# Refining a nanobody against a bacterial YdaT domain-containing protein

The target is a YdaT domain-containing protein from Enterobacteriaceae, and the binder is a nanobody; each chain is numbered sequentially as shown.

Target sequence: MFAHQSVSRKTDCDISHEDIRCAVRGWAASEGGQEAVAIMIVNAWKAHGSAGLKLPDDTARQKQKIFRWLDGDSPRYREYIRILTPAILDVLPVEFRNRVIAPDLKMLLVTTGMKETSEAIQAVAMDAPEHQKLKEISEGIISMFRLDPSLISPLMDMVTMTLGIV

Starting nanobody: DVQLQESGGGLVQAGGSLRLSCAASGSILSFRITGWWRQAPGKEREFVARINQYGDTHLADSVKGRFTISIDSAENTLALQMNRLKPEDTAVYYCFALNTKEYWGQGTQVTVSS

Co-folded model of the target and the binder:
Amino acid sequence: MFAHQSVSRKTDCDISHEDIRCAVRGWAASEGGQEAVAIMIVNAWKAHGSAGLKLPDDTARQKQKIFRWLDGDSPRYREYIRILTPAILDVLPVEFRNRVIAPDLKMLLVTTGMKETSEAIQAVAMDAPEHQKLKEISEGIISMFRLDPSLISPLMDMVTMTLGIV
Amino acid sequence: DVQLQESGGGLVQAGGSLRLSCAASGSILSFRITGWWRQAPGKEREFVARINQYGDTHLADSVKGRFTISIDSAENTLALQMNRLKPEDTAVYYCFALNTKEYWGQGTQVTVSS
């Protein structure tokens, strides 16, 4: 039986400019590009009350300003991003948000991996229907890749070679 | 062309409770932020509560401890539970929802009599 473990979270004041920069850049690279990301950030900031910043109405200029502030290191740019951070956290996809606010993400990935791997083994041991075995085994495999995503490509190469798949 | 429709407003005595609901023509869970604003006669529209896609909530200081915001995924609605209502809570309450666009409801009147 797996025990539940809590993940320690950073407060807004503990979140660094670099953490937000990396999360937003990763998000833009994975989905929709910088303009789409900027639009969502600005809309969230408006829903928070539009306080503390002046942003143009033009979406291309909004994108330009936000990414200039993210990429810069001046005290002024850091302050602007700090003001946007609560809005950014509301709209960040979960995988990027967790890198910022869940510094114990490794513990979460480990406990999830133990659970999903155990369920995969159990499905085989219990002779589950083929579609259930496929589902549980695939979830187990994915959870292992998430432990260190930098290893996905070499692991796929090693698995392919080991199993004789061309 | 998402449409939001508020319901549950009405007249209630001070100290009473009301539950507002906001129905969406699309999935309420598709929005990054949903929430409530209100506007009293002669005043600027003011923030009441919001909930993000992760279930984190934020309430205005004037309603903390009395109001609760939630999403009912089974009914596909955003809800605002309003307890211990005061005459100062009298306003038109607007539902809002956000993804790449802002969506607003038409508003529902809440009147709290003494």
């Amino acid at each position: 039986m797996f025990a539940h473990q809590s993940v320690s979270r950073k407060t807004d004041c503990d979140i660094s400019h670099e953490d937000i920069r990396c999360a937003v850049r990763g998000w833009a690279a994975s989905e929709g590009g910088q303009e789409a990301v900027a639009i969502m950030i600005v809309n969230a900031w408006k829903a928070h009350g539009s306080a503390g910043l002046k942003l143009p109405d033009d979406t291309a200029r909004q994108k330009q300003k936000i990414f200039r502030w993210l990429d810069g290191d001046s005290p002024r740019y850091r302050e602007y991003i700090r003001i946007l951070t609560p809005a950014i956290l509301d709209v960040l996809p979960v995988e990027f948000r967790n890198r910022v606010i869940a510094p114990d993400l490794k513990m979460l990935l480990v406990t999830t991996g133990m659970k999903e791997t155990s369920e995969a083994i159990q499905a085989v041991a219990m002779d589950a229907p083929e579609h259930q075995k496929l589902k549980e085994i695939s979830e187990g495999i994915i959870s292992m890749f998430r432990l260190d995503p930098s290893l996905i490509s070499p692991l796929m190469d090693m698995v392919t070679m080991t199993l004789g798949i061309v | 062309d998402v449409q939001l429709q508020e319901s549950g407003g009405g007249l209630v005595q001070a100290g009473g409770s009301l539950r507002l609901s906001c129905a969406a023509s699309g999935s309420i869970l598709s929005f990054r932020i949903t929430g409530w604003w209100r506007q009293a006669p002669g005043k600027e529209r003011e923030f009441v509560a919001r909930i993000n896609q992760y279930g984190d909530t934020h309430l205005a200081d004037s309603v903390k401890g009395r109001f609760t915001i939630s999403i009912d995924s089974a009914e596909n609605t955003l809800a605002l539970q309003m307890n211990r209502l005061k005459p100062e809570d009298t306003a038109v309450y607007y539902c809002f929802a956000l993804n790449t666009k802002e969506y607003w409801g038409q508003g529902t009147q809440v009147t709290v009599s003494s």

No laboratory binding measurement supports anything below: the structures and the rankings alike are computed.

1. The first variant carries two mutations in the second binding loop (CDR2), Asn52 to Lys and Asp56 to Tyr. In the starting design, Asn52 hydrogen-bonds to and packs against the target's Asp90, while Asp56 forms a salt bridge with the target's Arg97. The variant ranks far lower, and the starting design remains the working design. The model no longer settles on a reliable placement for either new side chain. Neutral tyrosine cannot replace the salt bridge, which probably contributes, but the two mutations cannot be separated here.

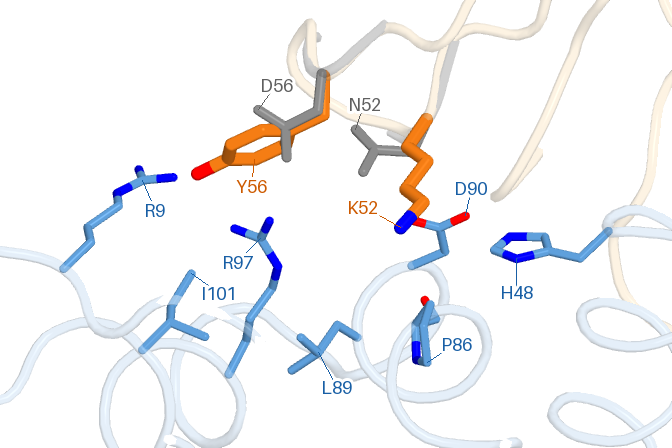
Asn52 to Lys and Asp56 to Tyr laid onto the earlier design's pose, near target residues Asp90 and Arg97; the old side chains are gray, the new ones orange and the target's residues blue. Only one of the repeated predictions is pictured each time, with dashes for its possible hydrogen bonds; the text goes by what most predictions agree on, which may be fewer bonds.

2. The next variant also pairs two CDR2 mutations, Gln53 to Lys and Asp56 to Pro. The Gln53 side chain hydrogen-bonds to the backbone of the target's Asp90, and Asp56 again holds Arg97. Computed binding goes down by a large margin, so neither mutation is kept. No dependable interface is predicted. Proline has no charge to offer Arg97, a likely part of the problem, though the contribution of Lys53 stays unknown.

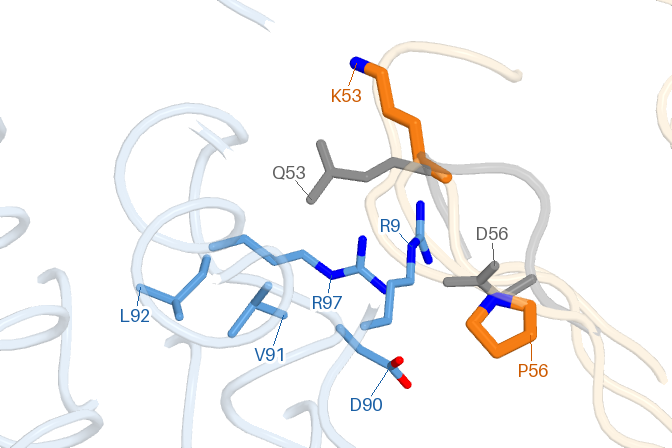
Gln53 to Lys and Asp56 to Pro laid onto the earlier design's pose, with target residues Asp90, Val91, Leu92 and Arg97.

3. Here a single mutation, Asn52 to Ala, removes most of the side chain that hydrogen-bonds to and packs on the target's Asp90. The modelled interface deteriorates severely, and the working design keeps Asn52. With only this position altered, the predicted pose is already unreliable. Alanine's side chain cannot hydrogen-bond, so the lost link to Asp90 is the probable reason.

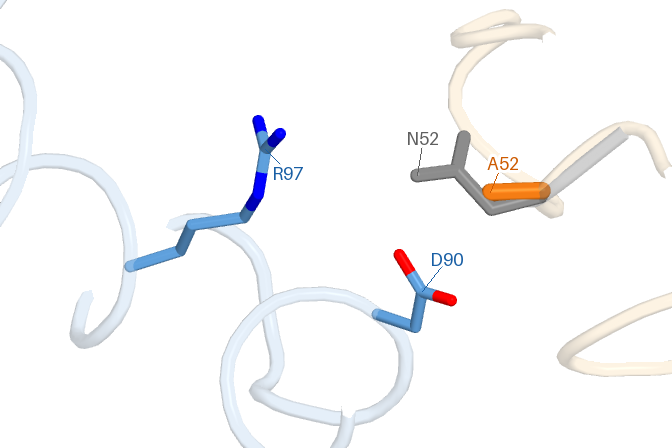
Asn52 to Ala laid onto the earlier design's pose, with target residues Asp90 and Arg97.

4. Attention moves to the third loop (CDR3) with Leu98 to Asp. Leu98 packs against Asn43 and Ala44 on a target helix. The variant ranks far lower than the working design, which stays unchanged, and the position of Asp98 cannot be modelled with confidence. Exchanging a greasy side chain for a charged one probably costs the packing against Ala44.

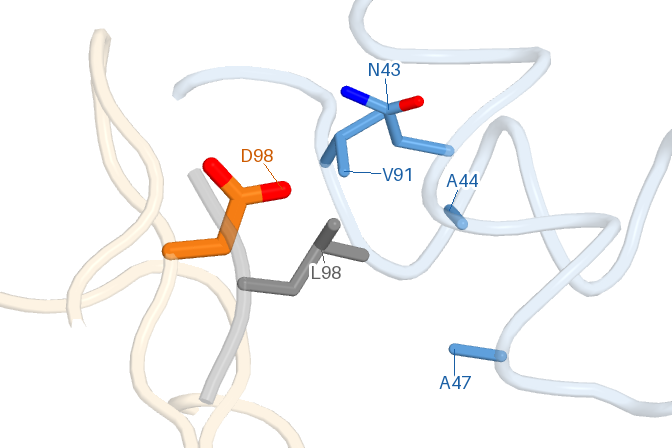
Leu98 to Asp, with target residues Asn43, Ala44, Ala47 and Val91.

5. Two CDR2 mutations come together again: Asn52 to His and Tyr54 to Val. Asn52 contacts the target's Asp90. The Tyr54 side chain hydrogen-bonds to the backbone of Leu92 and Val94 and packs on Val94 and Arg97. Computed binding goes down sharply; both mutations are dropped. Neither replacement has a trustworthy modelled position. Valine is smaller than tyrosine and its side chain cannot hydrogen-bond, a plausible handicap, but the pair does not show how much each mutation matters.

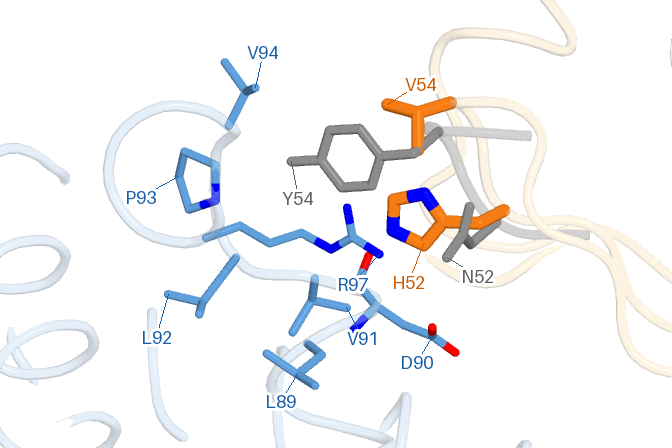
Asn52 to His and Tyr54 to Val laid onto the earlier design's pose, with target residues Asp90, Leu92, Val94 and Arg97.

6. This variant joins Tyr54 to Asn in CDR2 with Leu98 to Val in CDR3. Tyr54 makes the contacts with Leu92, Val94 and Arg97 just described, and Leu98 packs on Asn43 and Ala44. The ranking is about the same, and the working design is left as it was. Asn54 makes only slight contact with its old neighbors, Val98 keeps Asn43 but not Ala44, and Gln53 loses its hydrogen bond to Asp90. In exchange, Ile33 packs on Val91 and the backbone of Asn99 hydrogen-bonds to Asn43. These gains may offset the losses, but the contacts do not settle it.

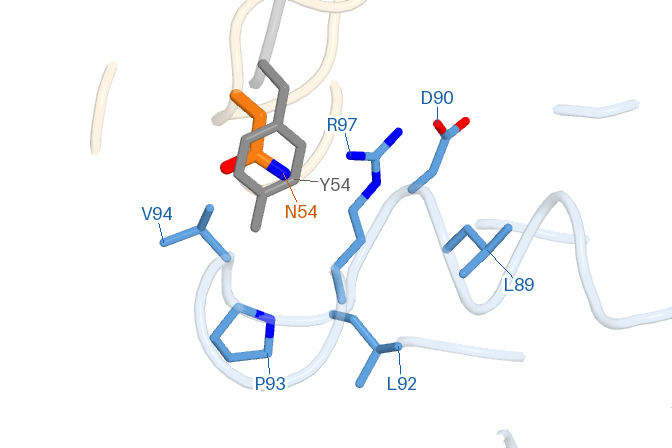
Tyr54 to Asn, with target residues Leu92, Pro93, Val94 and Arg97.

7. In the first loop (CDR1), Arg32 to Lys is tested alone. The Arg32 side chain hydrogen-bonds to the backbone of the target's Val91 and also packs on that residue. The modelled interface improves, and Lys32 is carried forward in the working design. The hydrogen bond disappears, but Lys32 packs on both Met40 and Val91, and Thr100 now packs on Met40 as well. The positive charge is retained, so the added packing around Met40 is the likelier source of the gain.

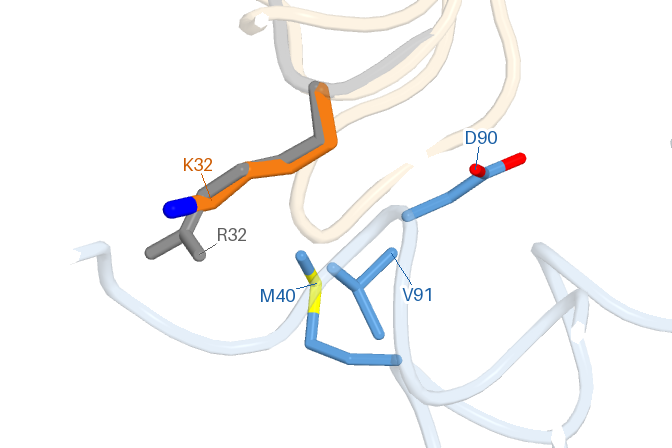
Arg32 to Lys, with the old binder laid onto the new pose and target residues Met40, Asp90 and Val91.

8. The mutation Asp56 to Asn now stands alone, in a design that already has Lys32. Asp56 supplies the salt bridge to the target's Arg97. The variant ranks lower, so Asp56 stays. Asn56 still hydrogen-bonds to Arg97, but Thr100 loses its packing on Met40. Asparagine is close to aspartate in size yet uncharged, which suggests that a negative charge suits Arg97 better than polarity alone.

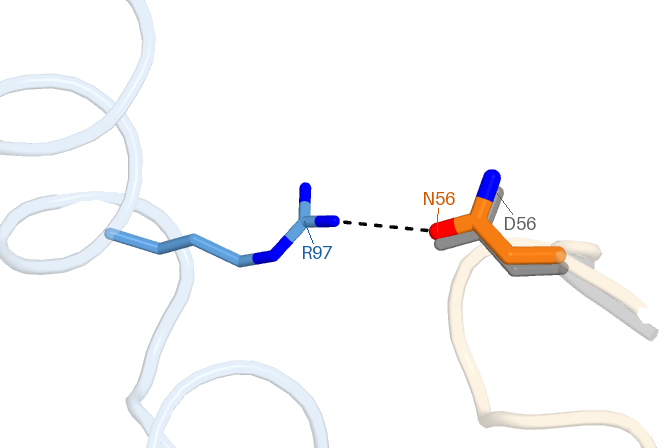
Asp56 to Asn beside target residue Arg97.

9. Ile33 to Thr in CDR1 is combined with Tyr54 to Arg in CDR2. Ile33 packs against the target's Ala44 and Asp90; Tyr54 reaches Leu92, Val94 and Arg97. The result is a large drop in computed binding, and neither mutation enters the working design. The model offers no firm placement for the new residues. Arg54 would bring positive charge towards the target's own Arg97, a probable source of repulsion, though Thr33 may also contribute.

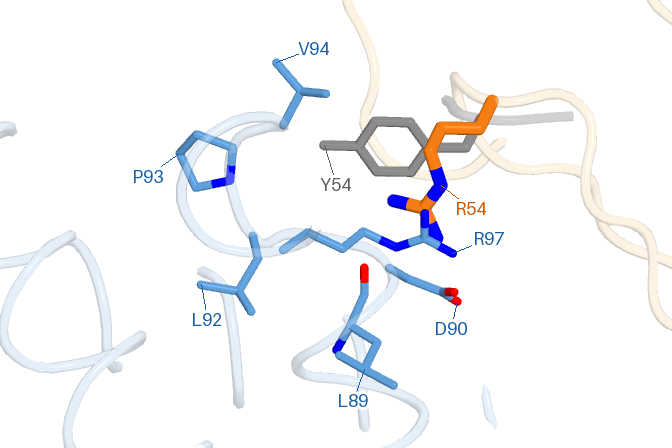
Tyr54 to Arg laid onto the earlier design's pose, with target residues Leu92, Val94 and Arg97.

10. Glu102 to Met alters the far end of CDR3. Glu102 comes only marginally close to the target's Asn43 and Lys46. The variant ranks higher and becomes the working design, now carrying Lys32 and Met102. Met102 packs on Lys46 and Ala47, framework residue Trp37 packs on Gly49, and Arg50 forms a salt bridge with Asp90, while Thr100 gives up its packing on Met40. A long, greasy side chain probably uses this surface more fully than glutamate does.

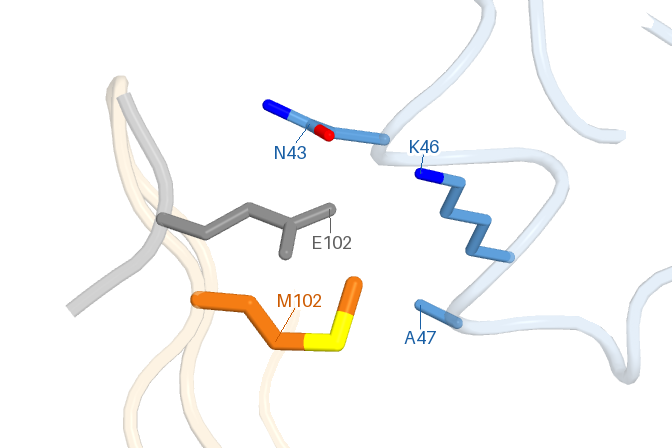
Glu102 to Met, with target residues Asn43, Lys46 and Ala47.

11. Position 32 changes again, this time from Lys to Ile. In the working design Lys32 packs on the target's Met40 and Val91. The modelled interface deteriorates, and Lys32 is retained. Ile32 still packs on Val91 but loses Met40, and the whole pose shifts. Isoleucine is shorter and uncharged, so reduced reach is one possible reason; the shift makes any single explanation uncertain.

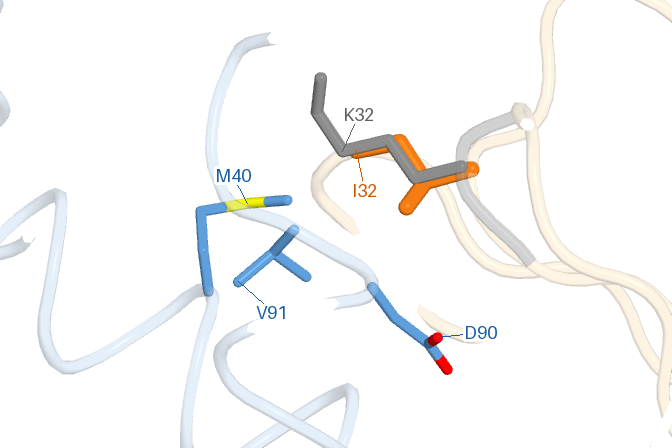
Lys32 to Ile, with target residues Met40, Asp90 and Val91.

12. Ile33 to Pro is a single mutation at the CDR1 residue that packs on the target's Ala44 and Asp90. It ranks far lower, leaving Ile33 in the working design, and the predicted complex loses its reliability. Proline is smaller than isoleucine and stiffens the backbone, so it probably fits this part of the loop poorly.

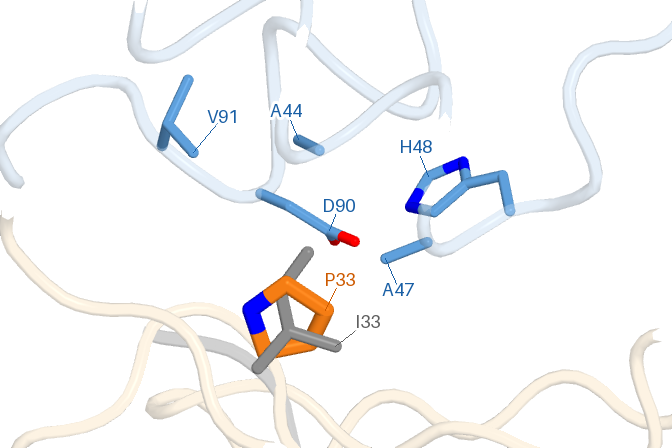
Ile33 to Pro, with target residues Ala44, Ala47, Asp90 and Val91.

13. Asn52 to Lys reappears, now alongside Tyr54 to Phe. Asn52 hydrogen-bonds to Asp90, and Tyr54 combines side-chain hydrogen bonds to the backbone of Leu92 and Val94 with packing on Val94 and Arg97. Computed binding goes down heavily, and both original residues stay. No secure pose emerges. Phenylalanine preserves the aromatic ring but not the hydroxyl, so it cannot make tyrosine's hydrogen bonds. Whether that matters more than Lys52 is not resolved.

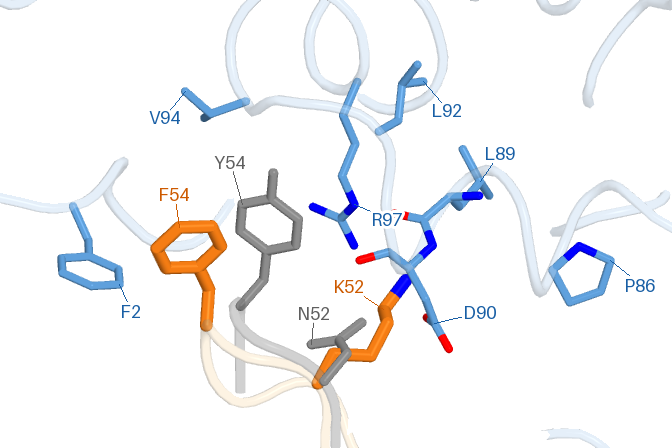
Asn52 to Lys and Tyr54 to Phe laid onto the earlier design's pose, with target residues Asp90, Leu92, Val94 and Arg97.

14. Leu29 to Tyr in CDR1 is paired with Asp56 to Glu in CDR2. Leu29 has no steady contact with the target, whereas Asp56 forms the salt bridge with Arg97. The modelled interface improves, and both mutations are carried forward. Tyr29 shows no steady target contact in this model either. Glu56 keeps the salt bridge, although its negative charge also lies close to the target's Asp90. The retained charge fits the need at Arg97, but the contacts do not explain the gain or assign it to one mutation.

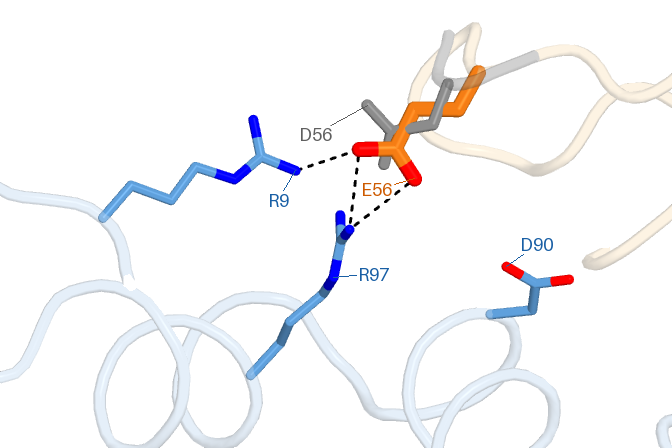
Asp56 to Glu, with target residues Arg9, Asp90 and Arg97.

15. This variant puts two acids into CDR2: Asn52 to Asp and Tyr54 to Glu. The residues they replace contact Asp90 in one case and Leu92, Val94 and Arg97 in the other. It ranks far below the working design, which does not change. The modelled placement is again unreliable. Asp52 would set a negative charge against the target's Asp90, so repulsion is a reasonable suspicion, with the share due to Glu54 unknown.

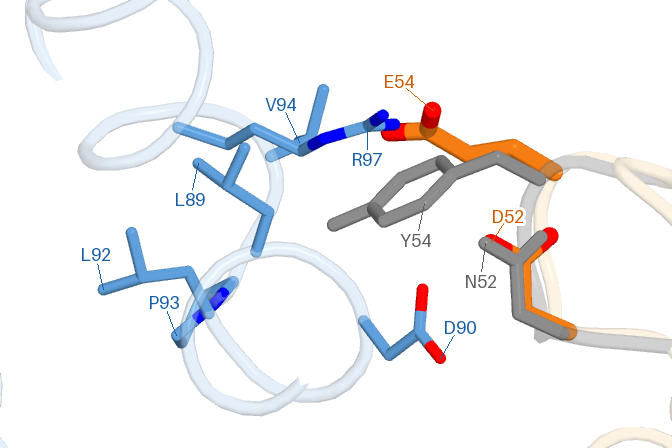
Asn52 to Asp and Tyr54 to Glu laid onto the earlier design's pose, with target residues Asp90, Val94 and Arg97.

16. Arg50 to Gly and Asn52 to Lys are made together. Arg50 hydrogen-bonds to and packs on the target's His48, and Asn52 does the same with Asp90. The modelled interface deteriorates greatly, and neither mutation is adopted. The new residues have no dependable predicted contacts. Glycine has no side chain with which to replace arginine's contacts, a likely cost, but Lys52 prevents a clean reading.

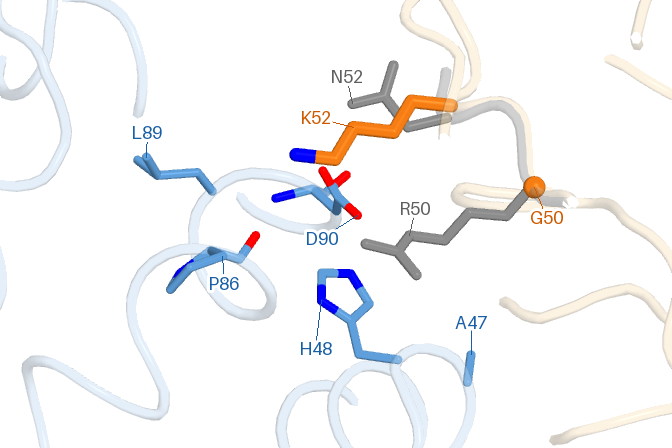
Arg50 to Gly and Asn52 to Lys laid onto the earlier design's pose, with target residues Ala47, His48 and Asp90.

17. Arg50 to His is joined by Leu98 to Ile. Arg50 makes its hydrogen bond and packing contact with the target's His48, while Leu98 packs on Asn43 and Ala44. Computed binding goes down, and the working design keeps Arg50 and Leu98. His50 still packs on His48 without the hydrogen bond, and Ile98 retains both of leucine's neighbors. Asn99 gains a backbone hydrogen bond to Asn43, and Thr100 packs on Met40. The missing hydrogen bond may outweigh these gains, though the pairing leaves that open.

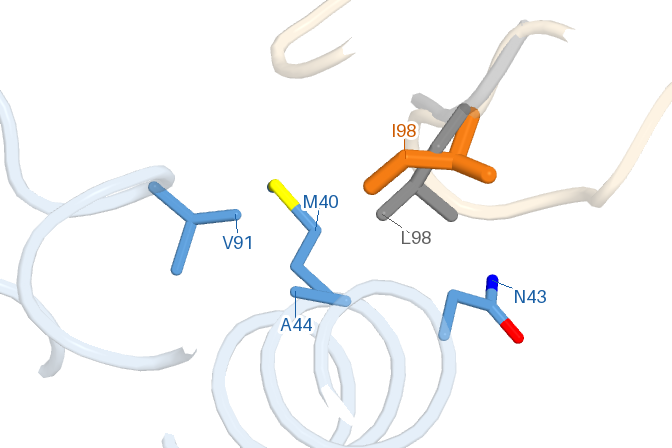
Leu98 to Ile, with the old binder laid onto the new pose and target residues Met40, Asn43, Ala44 and Val91.

18. Two CDR3 mutations are combined, Leu98 to Met and Thr100 to Ser. Leu98 packs on the target's Asn43 and Ala44; Thr100 has only faint contact with Ile39, Met40 and Asn43. The variant ranks higher, and both mutations join the working design. Met98 packs on Asn43, Ala44, Ala47 and Val91, and the backbones of Asn99 and Ser100 each hydrogen-bond to Asn43. Ile33 gains packing on Ala47, while Met102 loses it. Methionine's longer, greasy side chain plausibly accounts for the wider packing, but the improvement belongs to the pair.

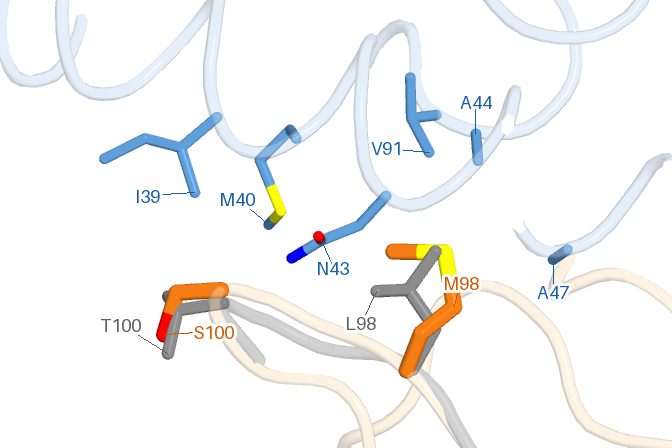
Leu98 to Met and Thr100 to Ser, with the old binder laid onto the new pose and target residues Met40, Asn43, Ala44, Ala47 and Val91.

This last variant is the best of the run, with a confidently modelled interface and a computed ranking far above the start. It carries Leu29 to Tyr, Arg32 to Lys, Asp56 to Glu, Leu98 to Met, Thr100 to Ser and Glu102 to Met.

Final nanobody: DVQLQESGGGLVQAGGSLRLSCAASGSIYSFKITGWWRQAPGKEREFVARINQYGETHLADSVKGRFTISIDSAENTLALQMNRLKPEDTAVYYCFAMNSKMYWGQGTQVTVSS

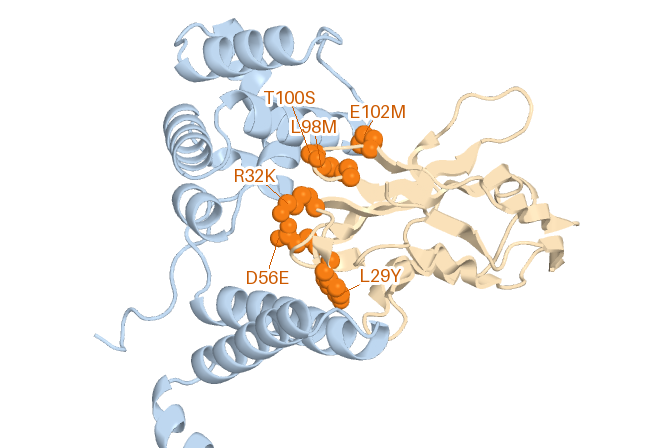
The whole final complex, with the target in pale blue, the binder in pale orange and the side chains that differ from the start as orange spheres.

What the predictions favor is a binder that matches two kinds of surface on this target. Around Asp90 and Arg97, CDR2 needs specific polar and charged groups. Asn52 is the clearest requirement: alanine alone ruins the modelled interface, and every pair containing lysine, histidine or aspartate there also fares far worse. Position 56 calls for a negative charge facing Arg97; asparagine alone ranks lower, while glutamate is accepted in an improved pair. Tyr54 is best kept, since valine, arginine, phenylalanine and glutamate all appear in much weaker pairs, but asparagine, combined with Val98, ranks about level. Arg50 and Gln53 also merit caution, although their replacements were never tested alone.

Along the helix containing Met40, Asn43, Ala44 and Ala47, the binder needs mostly greasy side chains with reach. Position 98 should avoid aspartate; methionine is the most favorable choice seen, though it arrived with Ser100. Met102 improves on glutamate by itself. At position 33, isoleucine is worth keeping and proline worth avoiding, with threonine less certain because it was paired. Position 32 favors lysine, which ranks above both arginine and isoleucine, so neither charge nor greasiness alone is enough there. Tyr29 packs on the target's Ser118 and Gln122 in the final model, but its separate value remains unproven.